The target is the restriction system protein Mrr-like N-terminal domain-containing protein from Treponema, possibly a single domain of it.

Target sequence: MFTATKIETEVLKILNQIEFLEKEQTIEEIFQNREKNSAATPQMIKNALNGCIAKGFAAPTGDGNFKITEEGKKQI

Starting antibody Fv, numbered sequentially along each chain: VH: EVKLVESGGGLVKLGGSLKLSCAASGFTFSKYSMSWVRQTPEKRLELVAAIIRKGGTTYYPDTVKGLFTISRDNAKNTLYLQMSRLKSEDTALYYCTRLFSIGDTFSFMDYWGQGTSVTVSS VL: DIVLTQSTSSLSASLGDRVTITCRASQDINYVLSWYQQRPDGTVKLLIYYTRRLQSGVPSRFSGSGSGTDYSLTITNLEQEDIATYFCQQSDSNSGITFGGGTKLEIK

Co-folded model of the target and the binder:
């Protein structure tokens, strides 16, 4: 059983809100859309995204992007 | 149904050149980053080149930088590796791979070809 | 460069056994670790990516775990077709792609 961390949840919320992004879901793009007053650095966001993928909350797509999963939506 | 078929390997003398090809089918080639991975006679695996889906960004380890050139022709669904000034340590089985990337960051190889053998002789 | 160490280069097990293959990274690779199977004929297949995500078509008797610097591949209920060499691979974004030295599995 996995639960999302605070930063992982922030990343998942961004992915859920910008689900129409087709090409570049870069660390930089996620960083620019972080919550107001977030202390997350780009490296922290990268680590959180990796954790989300490993836990099954996000999945890579075949074109170099990724998307939130149904399990990830349960975390937010 | 994803197929990657390498060709162009063979025997080549020290200091020589060789160009490898990889024919891709069963997927939209232009949507995927690609790479070449070699396996040495000692059975070690090494990434030797990677290229993003549109051909703009490439990666080479220091061991082959300036000596190997990866390229792609998306109209022909073909990946290439130009090798120059070949040394005995370049003797290996060369695999074409389909590579997942996030932006310009390469992650893992979900499909591999059968490999093409390169032997560099003195 | 990040060095991946597979401390066991060769192991032997019986059909039906459970085996665990380890991979240690020289620094934290934050889950970005994959496992590949190379069969004796040289064919290579992805088994697991991002530590524990199972590639499509891979039997569920394969599983992965780990975090930080320590990762493992577990194979349960070993079958004859599992005779292969298993490689780990990392791709943390600040380092290139590197592979472990491989673990050859034989079934007796």
């Amino acid at each position: 059983m996995f639960t999302a961390t605070k930063i992982e949840t922030e990343v998942l919320k961004i992915l859920n809100q910008i689900e129409f992004l087709e090409k570049e879901q870069t660390i930089e793009e996620i960083f620019q859309n972080r919550e107001k007053n977030s202390a997350a650095t780009p490296q922290m966001i990268k680590n959180a995204l990796n954790g989300c993928i490993a836990k099954g909350f996000a999945a890579p797509t075949g074109d170099g992007n990724f998307k939130i999963t149904e399990e990830g939506k349960k975390q937010i | 149904e994803v197929k990657l078929v390498e060709s162009g390997g063979g025997l080549v003398k020290l200091g020589g050149s060789l160009k490898l090809s990889c024919a891709a089918s069963g997927f939209t080639f232009s949507k995927y980053s690609m790479s070449w991975v070699r396996q040495t006679p000692e059975k070690r695996l090494e990434l030797v080149a990677a290229i993003i889906r549109k051909g703009g960004t490439t990666y080479y380890p220091d061991t082959v930088k300036g000596l190997f050139t990866i390229s792609r022709d998306n109209a022909k669904n073909t990946l290439y590796l130009q090798m120059s000034r070949l040394k005995s340590e370049d003797t290996a089985l060369y695999y074409c791979t389909r590579l997942f990337s996030i932006g310009d960051t390469f992650s893992f190889m979900d499909y591999w070809g059968q490999g093409t053998s390169v032997t560099v002789s003195s | 460069d990040i060095v991946l160490t597979q401390s066991t280069s060769s192991l032997s097990a019986s059909l039906g056994d459970r085996v665990t293959i380890t991979c240690r990274a020289s620094q934290d690779i934050n889950y970005v670790l994959s496992w590949y199977q190379q069969r004796p004929d040289g064919t290579v297949k992805l088994l697991i990516y991002y530590t524990r995500r199972l590639q499509s078509g891979v039997p569920s008797r394969f599983s992965g775990s780990g975090s930080g610097t320590d990762y493992s591949l577990t194979i349960t209920n070993l079958e004859q077709e599992d005779i292969a060499t298993y490689f780990c691979q990392q791709s943390d974004s600040n380092s290139g792609i590197t592979f472990g030295g491989g673990t050859k599995l034989e079934i007796k």

Nothing here has been tested at the bench: every structure and every change in binding is a computed prediction.

## Trial 1

Heavy Tyr32→Lys / heavy Phe100→Lys / light Tyr31→Trp is predicted to weaken binding relative to the starting design, the first incumbent. Heavy Phe100, in CDR-H3, rests on target Pro60 and Thr61, while light Tyr31, in CDR-L1, lies along a target helix at Asn50, Gly51 and Ala54. Heavy Tyr32 has no lasting contact. The variant cannot be placed reliably, so its contacts are unknown. Lysine may be a poor substitute for a ring against proline, or tryptophan may crowd the helix.

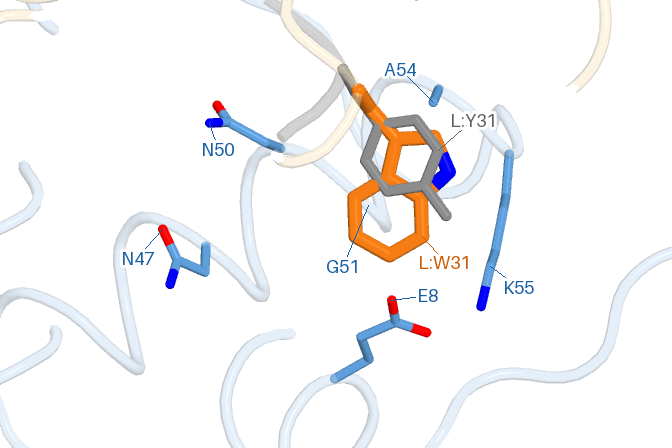
Light Tyr31→Trp near target Asn50, Gly51 and Ala54, with the old side chain gray, the new one orange and the target's residues blue. Only one of the repeated predictions is pictured each time, with dashes for its possible hydrogen bonds; a bond that most other predictions lack is treated as absent in the text.

## Trial 2

With light Tyr50→Arg / light Arg52→Lys / light Asn94→Asp, the design is expected to be a much weaker binder. In the incumbent's CDR-L2, Tyr50 covers target Asn50 and Ile53. Light Arg52 leans on target Phe2 and Ala54 and hydrogen-bonds to the backbone of Ala54 and Lys55, whereas light Asn94 only grazes target Gln43. No dependable pose emerges. Losing the ring plausibly matters, as does losing arginine's broad hydrogen-bonding group, which lysine cannot mimic despite its charge.

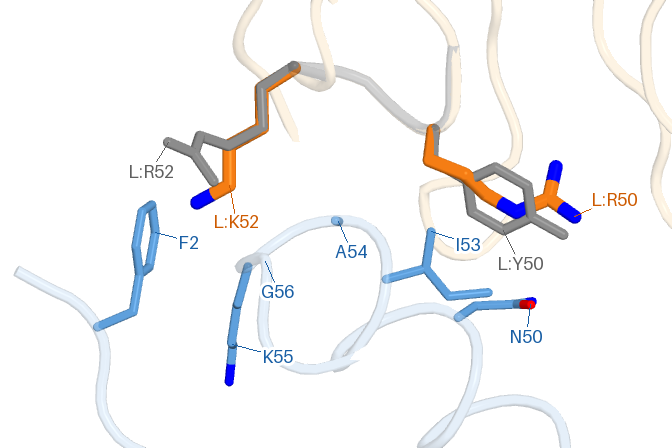
Light Tyr50→Arg / light Arg52→Lys near target Phe2, Asn50, Ile53, Ala54 and Lys55, with the variant laid onto the earlier pose.

## Trial 3

Heavy Tyr32→Thr / heavy Arg53→Val / heavy Gly103→Thr leaves predicted binding about the same, and the incumbent stays. Valine gives up heavy Arg53's packing and backbone hydrogen bond at target Asp63, and light Ser93 loses its hydrogen bond to target Lys46. Meanwhile heavy Thr103 reaches target Ile27 and Phe66, where glycine merely brushed Gly64. Heavy position 32 remains out of steady contact. The new nonpolar packing may offset the polar losses.

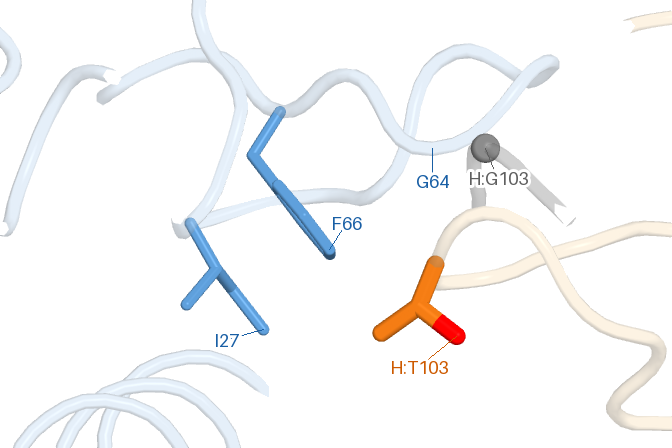
Heavy Gly103→Thr near target Ile27, Gly64 and Phe66, with the old binder laid onto the new pose.

## Trial 4

A weaker binder is expected from heavy Phe100→Ser / light Tyr50→Asn. Both mutations swap an aromatic ring for a small polar group, one over target Pro60 and Thr61, the other over Asn50 and Ile53. The variant's placement is uncertain, but neither replacement seems large enough to cover the same surface.

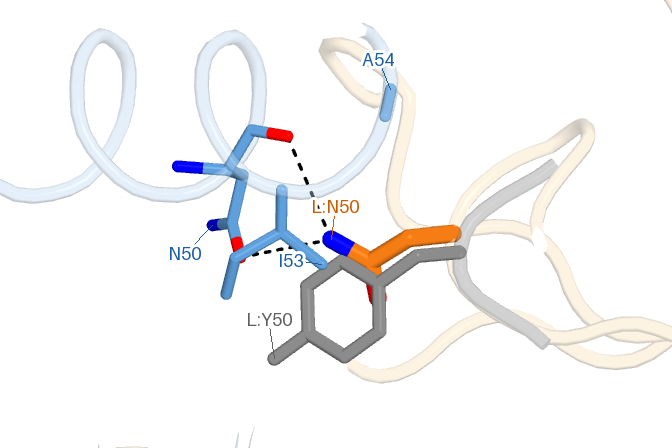
Light Tyr50→Asn beside target Asn50, Ile53 and Ala54.

## Trial 5

Light Asn30→Thr / light Arg53→Tyr / light Ser93→Gln is predicted to weaken binding sharply. In the incumbent, light Asn30 hydrogen-bonds to target Asn47, and light Ser93 to target Lys46. Light Arg53 lies against target Ile53 and Gly56 and bonds to the backbone of Ile53 and Ala58. Tyrosine is unlikely to reproduce that bridge between helix and strand, although without a trustworthy pose the loss cannot be assigned to any one mutation.

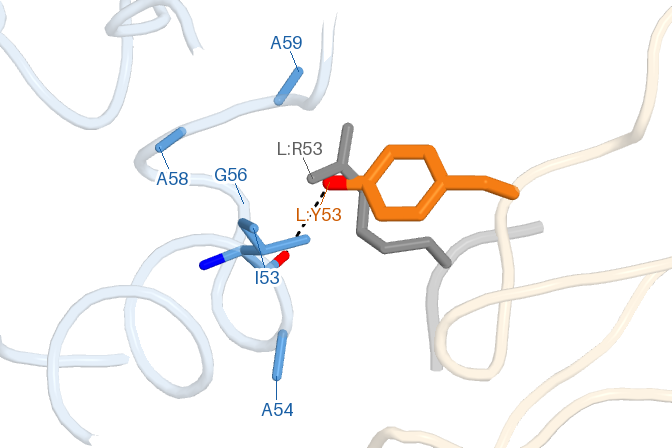
Light Arg53→Tyr near target Ile53, Gly56 and Ala58.

## Trial 6

Heavy Tyr32→Ala / light Tyr50→Phe is expected to give a weaker binder. Heavy Tyr32 has no steady target partner, and phenylalanine retains the ring that meets target Asn50 and Ile53, yet the complex no longer settles into a clear arrangement. The incumbent's contacts do not explain this. The light-chain hydroxyl may matter, or heavy Tyr32 may support its own loop.

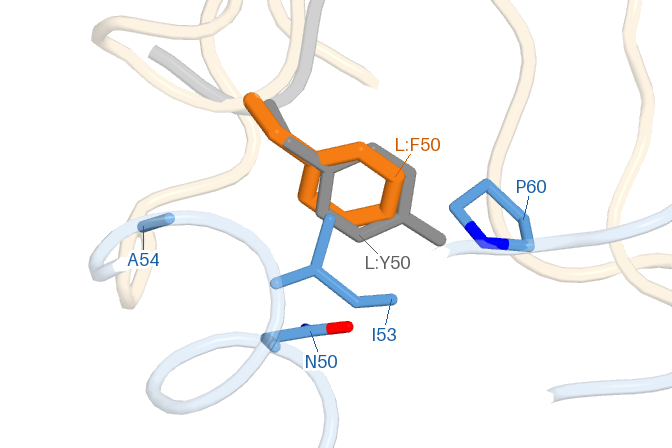
Light Tyr50→Phe near target Asn50, Ile53, Ala54 and Pro60.

## Trial 7

For heavy Ser101→Asn / light Tyr50→Leu, the prediction is much weaker binding, with no reliable pose. Heavy Ser101 only skims target Gly64, while leucine replaces the flat ring on target Asn50 and Ile53 with a branched side chain. Designs carrying Arg, Asn, Phe or Leu at light 50 have all fallen behind. That suggests a preference for tyrosine, though each carries other mutations too.

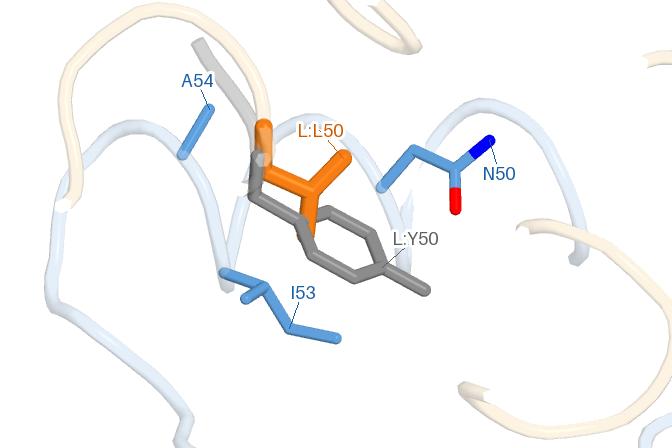
Light Tyr50→Leu beside target Asn50, Ile53 and Ala54.

## Trial 8

Light Thr51→Ala / light Asp92→Phe is predicted to strengthen binding, and both mutations pass into the new incumbent. Light 51 has no steady contact before or after. In CDR-L3, Asp92 grazes target Lys46, and Phe92 touches Lys46, Asn47 and Asn50 just as lightly.

The larger change is a shift of the whole pose. Heavy Tyr32 now meets target Asp63, heavy Ile102 reaches Leu49, and light Arg53 adds Ala54. In exchange, heavy Phe100 leaves target Thr61, light Ser93 loses its bond to Lys46, and light Asn30 its backbone bond to Asn50. The benefit probably comes from this reseating, but which mutation drives it is unresolved.

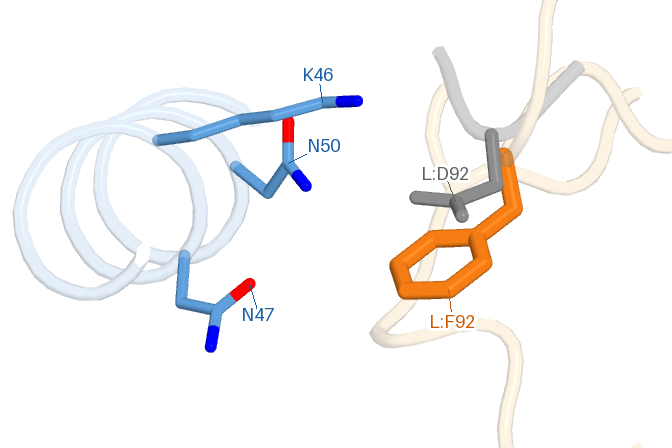
Light Asp92→Phe beside target Lys46, Asn47 and Asn50.

## Trial 9

Heavy Lys31→Tyr / heavy Arg53→Leu is expected to be a far weaker binder than the new incumbent. Heavy Lys31 rests against target Asp63, and heavy Arg53 now hydrogen-bonds to the backbone of Gly64. The variant, which cannot be confidently positioned, removes positive charge from both sides of this pairing with an acidic loop. Since trial 3 tolerates valine at heavy 53, the cost may lie with Lys31, the combined loss or the shifted pose.

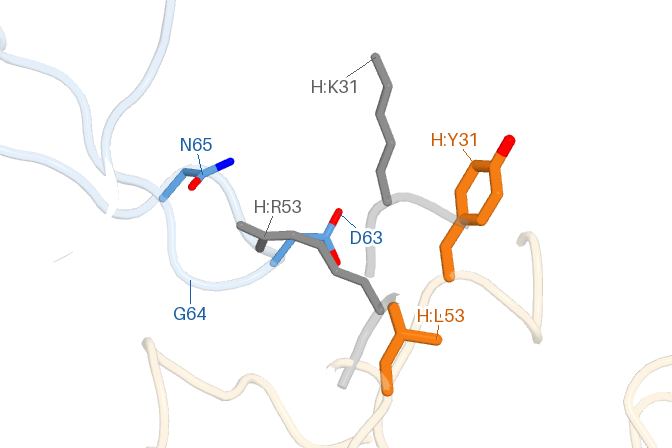
Heavy Lys31→Tyr / heavy Arg53→Leu near target Asp63, Gly64 and Asn65.

## Trial 10

Predicted binding weakens greatly with heavy Tyr32→Ala / heavy Ser101→His / heavy Ser107→Lys. In this incumbent, heavy Tyr32 lies across target Gly62, Asp63 and Gly64 and bonds to the Gly62 backbone, which alanine's side chain could not do. Heavy Ser101 skims target Gly64 and Phe66, and heavy Ser107 has no steady contact. With the new pose undetermined, the missing ring is one likely cause and crowding by histidine another.

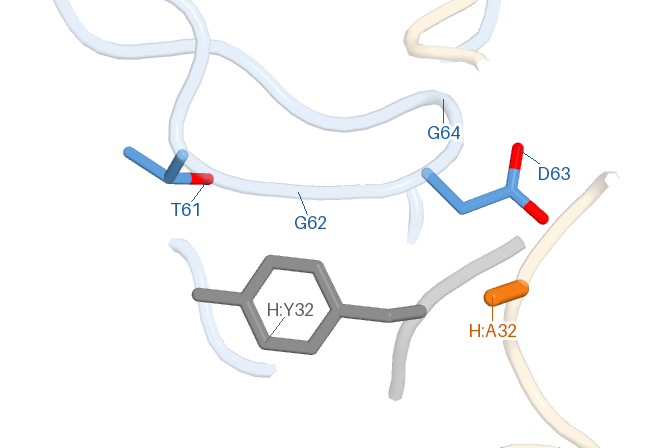
Heavy Tyr32→Ala near target Gly62, Asp63 and Gly64.

## Trial 11

Heavy Gly55→Asp / heavy Ser101→Thr / heavy Ile102→Leu is expected to give a stronger binder, and this variant becomes the incumbent. Where serine made only glancing contact, heavy Thr101 hydrogen-bonds to target Asp63 through both backbone and side chain. Heavy Leu102 keeps isoleucine's contacts with target Leu49 and Phe66 and extends to Ile27 and Lys46. Branching farther from the backbone may help leucine fill this largely hydrophobic patch.

Heavy Asp55 stays out of steady contact, but its neighbor Lys54 gains a salt bridge to target Glu28. Light Arg53 loses its packing on target Ala54. The gains plausibly outweigh that loss, though no mutation can be credited alone.

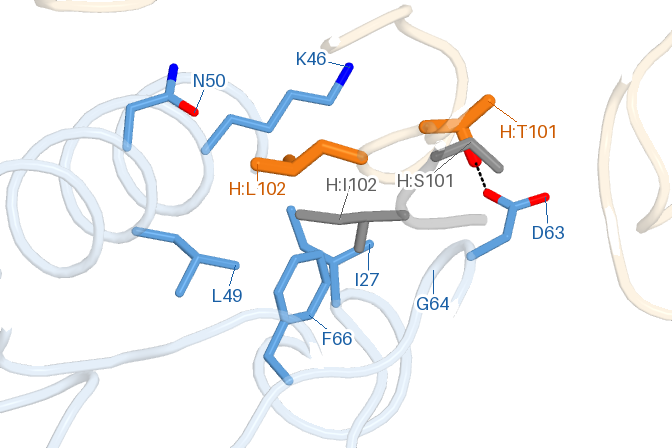
Heavy Ser101→Thr / heavy Ile102→Leu near target Ile27, Lys46, Leu49, Asp63 and Phe66, with the old binder laid onto the new pose.

## Trial 12

Heavy Phe100→Trp / light Val32→Leu is predicted to weaken binding. Tryptophan keeps phenylalanine's contacts with target Pro60, Gly62 and Asp63 and adds Thr61, while leucine sits on target Asn50 as valine did. However, light Tyr50 loses its hydrogen bond to target Asn50 and its packing on Ala54. The added bulk may disturb the fit more than the extra contact helps it.

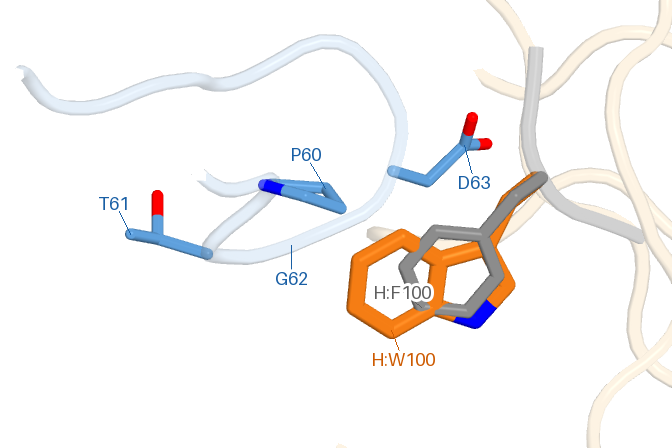
Heavy Phe100→Trp against target Pro60, Thr61, Gly62 and Asp63.

## Trial 13

Heavy Phe108→Tyr / light Val32→Leu makes little difference to predicted binding, so the incumbent is kept. Tyrosine only brushes target Pro60, where heavy Phe108 packed, and light Leu32 remains on target Asn50. Heavy Leu102 slips off target Leu49, and light Tyr50 loses the same contacts as in trial 12. Those losses appear tolerable, which points toward tryptophan as the liability in that trial without proving it.

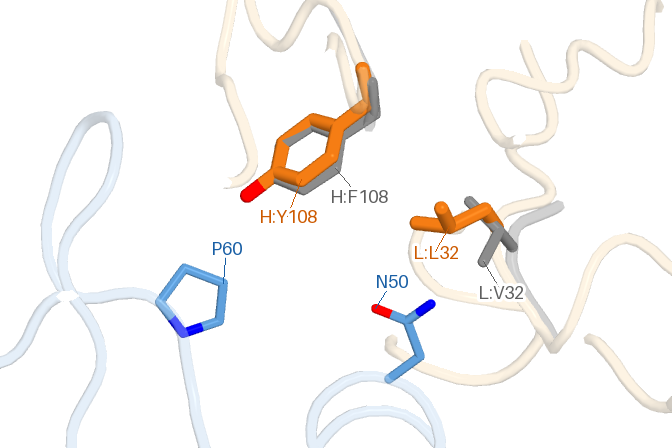
Heavy Phe108→Tyr / light Val32→Leu near target Pro60 and Asn50.

## Trial 14

The variant heavy Leu102→Phe / light Arg53→Val is expected to be a weaker binder. Phenylalanine retains leucine's partners and adds target Asn50. Valine still touches target Ile53, but loses Gly56 and arginine's hydrogen bonds to the Ile53 and Ala58 backbone. The salt bridge from heavy Lys54 to target Glu28 also goes, as does light Arg52's packing on target Ala54. Together with trial 5, this suggests that light 53 needs arginine's reach and hydrogen-bond donors, though a cost from the larger ring remains possible.

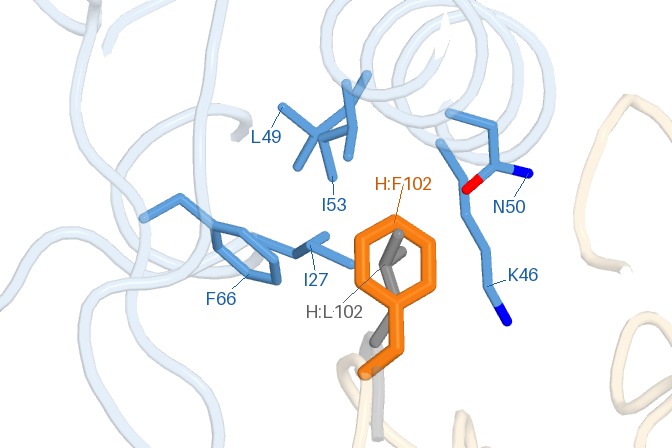
Heavy Leu102→Phe among target Ile27, Lys46, Leu49, Asn50 and Phe66.

## Trial 15

Heavy Ile52→Leu / heavy Phe100→Trp / light Val32→Leu is predicted to weaken binding severely. Heavy 52 has no steady target contact in either form, and light Leu32 stays on target Asn50. Tryptophan again gains target Thr61 but now loses Asp63. Heavy Tyr32 also leaves target Gly62, heavy Leu102 leaves Lys46, and heavy Lys54 parts from Glu28. Only Ile52→Leu separates this variant from trial 12, so in this background isoleucine may help hold the heavy-chain loops in place.

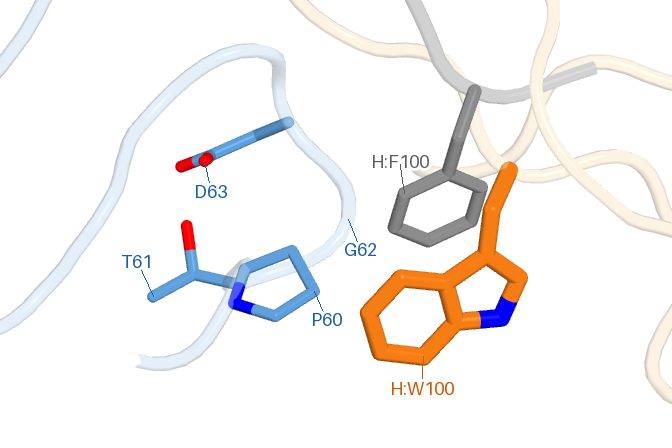
Heavy Phe100→Trp near target Pro60, Thr61, Gly62 and Asp63.

## Trial 16

A much weaker binder is expected from heavy Thr101→Asp / light Phe92→Leu. Heavy Asp101 exchanges threonine's bonds to target Asp63 for a backbone-to-backbone bond with Gly64. Light Leu92 loses phenylalanine's faint contacts with target Gln43, Asn47 and Asn50. The pose shifts, bringing heavy Phe100 onto target Thr61 and heavy Leu102 onto Pro60. However, heavy Tyr32 comes off target Gly62 and Asp63, and heavy Ser33 loses its backbone bond to Asp63. Repulsion between the aspartates is a plausible cause, and removing the light-chain ring may contribute.

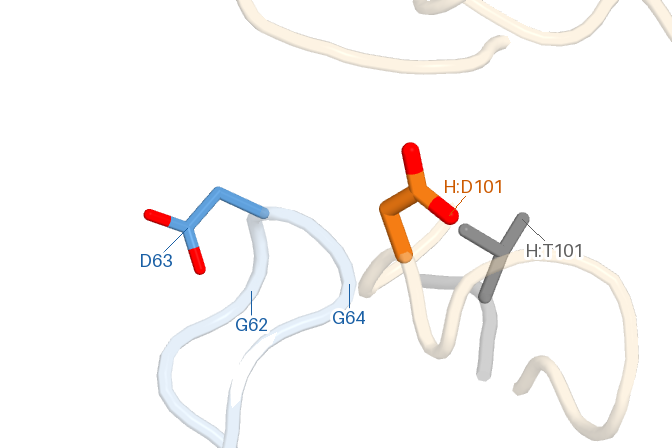
Heavy Thr101→Asp near target Gly62, Asp63 and Gly64, with the old binder laid onto the new pose.

## The resulting design

The best design is the incumbent from trial 11, carrying light Thr51→Ala / light Asp92→Phe / heavy Gly55→Asp / heavy Ser101→Thr / heavy Ile102→Leu. It is expected to be a far stronger binder than the starting design, although its modelled interface is only moderately certain.

Its sequence: VH: EVKLVESGGGLVKLGGSLKLSCAASGFTFSKYSMSWVRQTPEKRLELVAAIIRKDGTTYYPDTVKGLFTISRDNAKNTLYLQMSRLKSEDTALYYCTRLFTLGDTFSFMDYWGQGTSVTVSS VL: DIVLTQSTSSLSASLGDRVTITCRASQDINYVLSWYQQRPDGTVKLLIYYARRLQSGVPSRFSGSGSGTDYSLTITNLEQEDIATYFCQQSFSNSGITFGGGTKLEIK

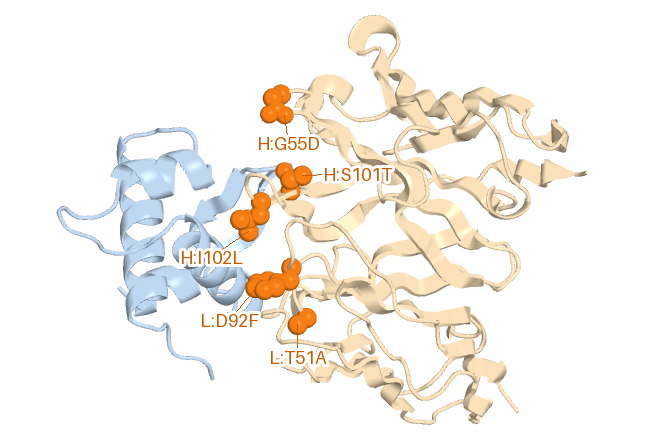
The whole final complex, with the target pale blue, the binder pale orange and the side chains that differ from the start as orange spheres.

## What the predictions favor

On the heavy side, the predictions favor surrounding target Asp63 with hydrogen-bond donors and positive charge, supplied here by heavy Ser33, Thr101 and Arg53. Aromatic rings suit the neighboring strand, with heavy Phe100 and Phe108 and light Tyr49 on target Pro60, and heavy Tyr32 on Gly62 and Asp63. A medium-sized hydrophobic side chain such as heavy Leu102 fits among target Ile27, Lys46, Leu49 and Phe66. Salt bridges join heavy Lys54 to target Glu28 and heavy Asp104 to target Lys46.

On the light side, the favored arrangement lays Tyr31 and Tyr50 along the target helix from Asn50 to Ala54, with light Asn30 bonding to target Asn47. Light Arg52 and Arg53 hydrogen-bond to the target backbone at and just beyond the helix's end. Light Phe92 is worth keeping despite its faint contacts.

The predictions argue against acid at heavy 101, against lysine, serine or tryptophan at heavy 100, and against replacing light Tyr50 or either CDR-L2 arginine. These warnings all come from combined mutations, so they are provisional. Even a conservative swap without direct target contact, such as heavy Ile52→Leu, can weaken predicted binding.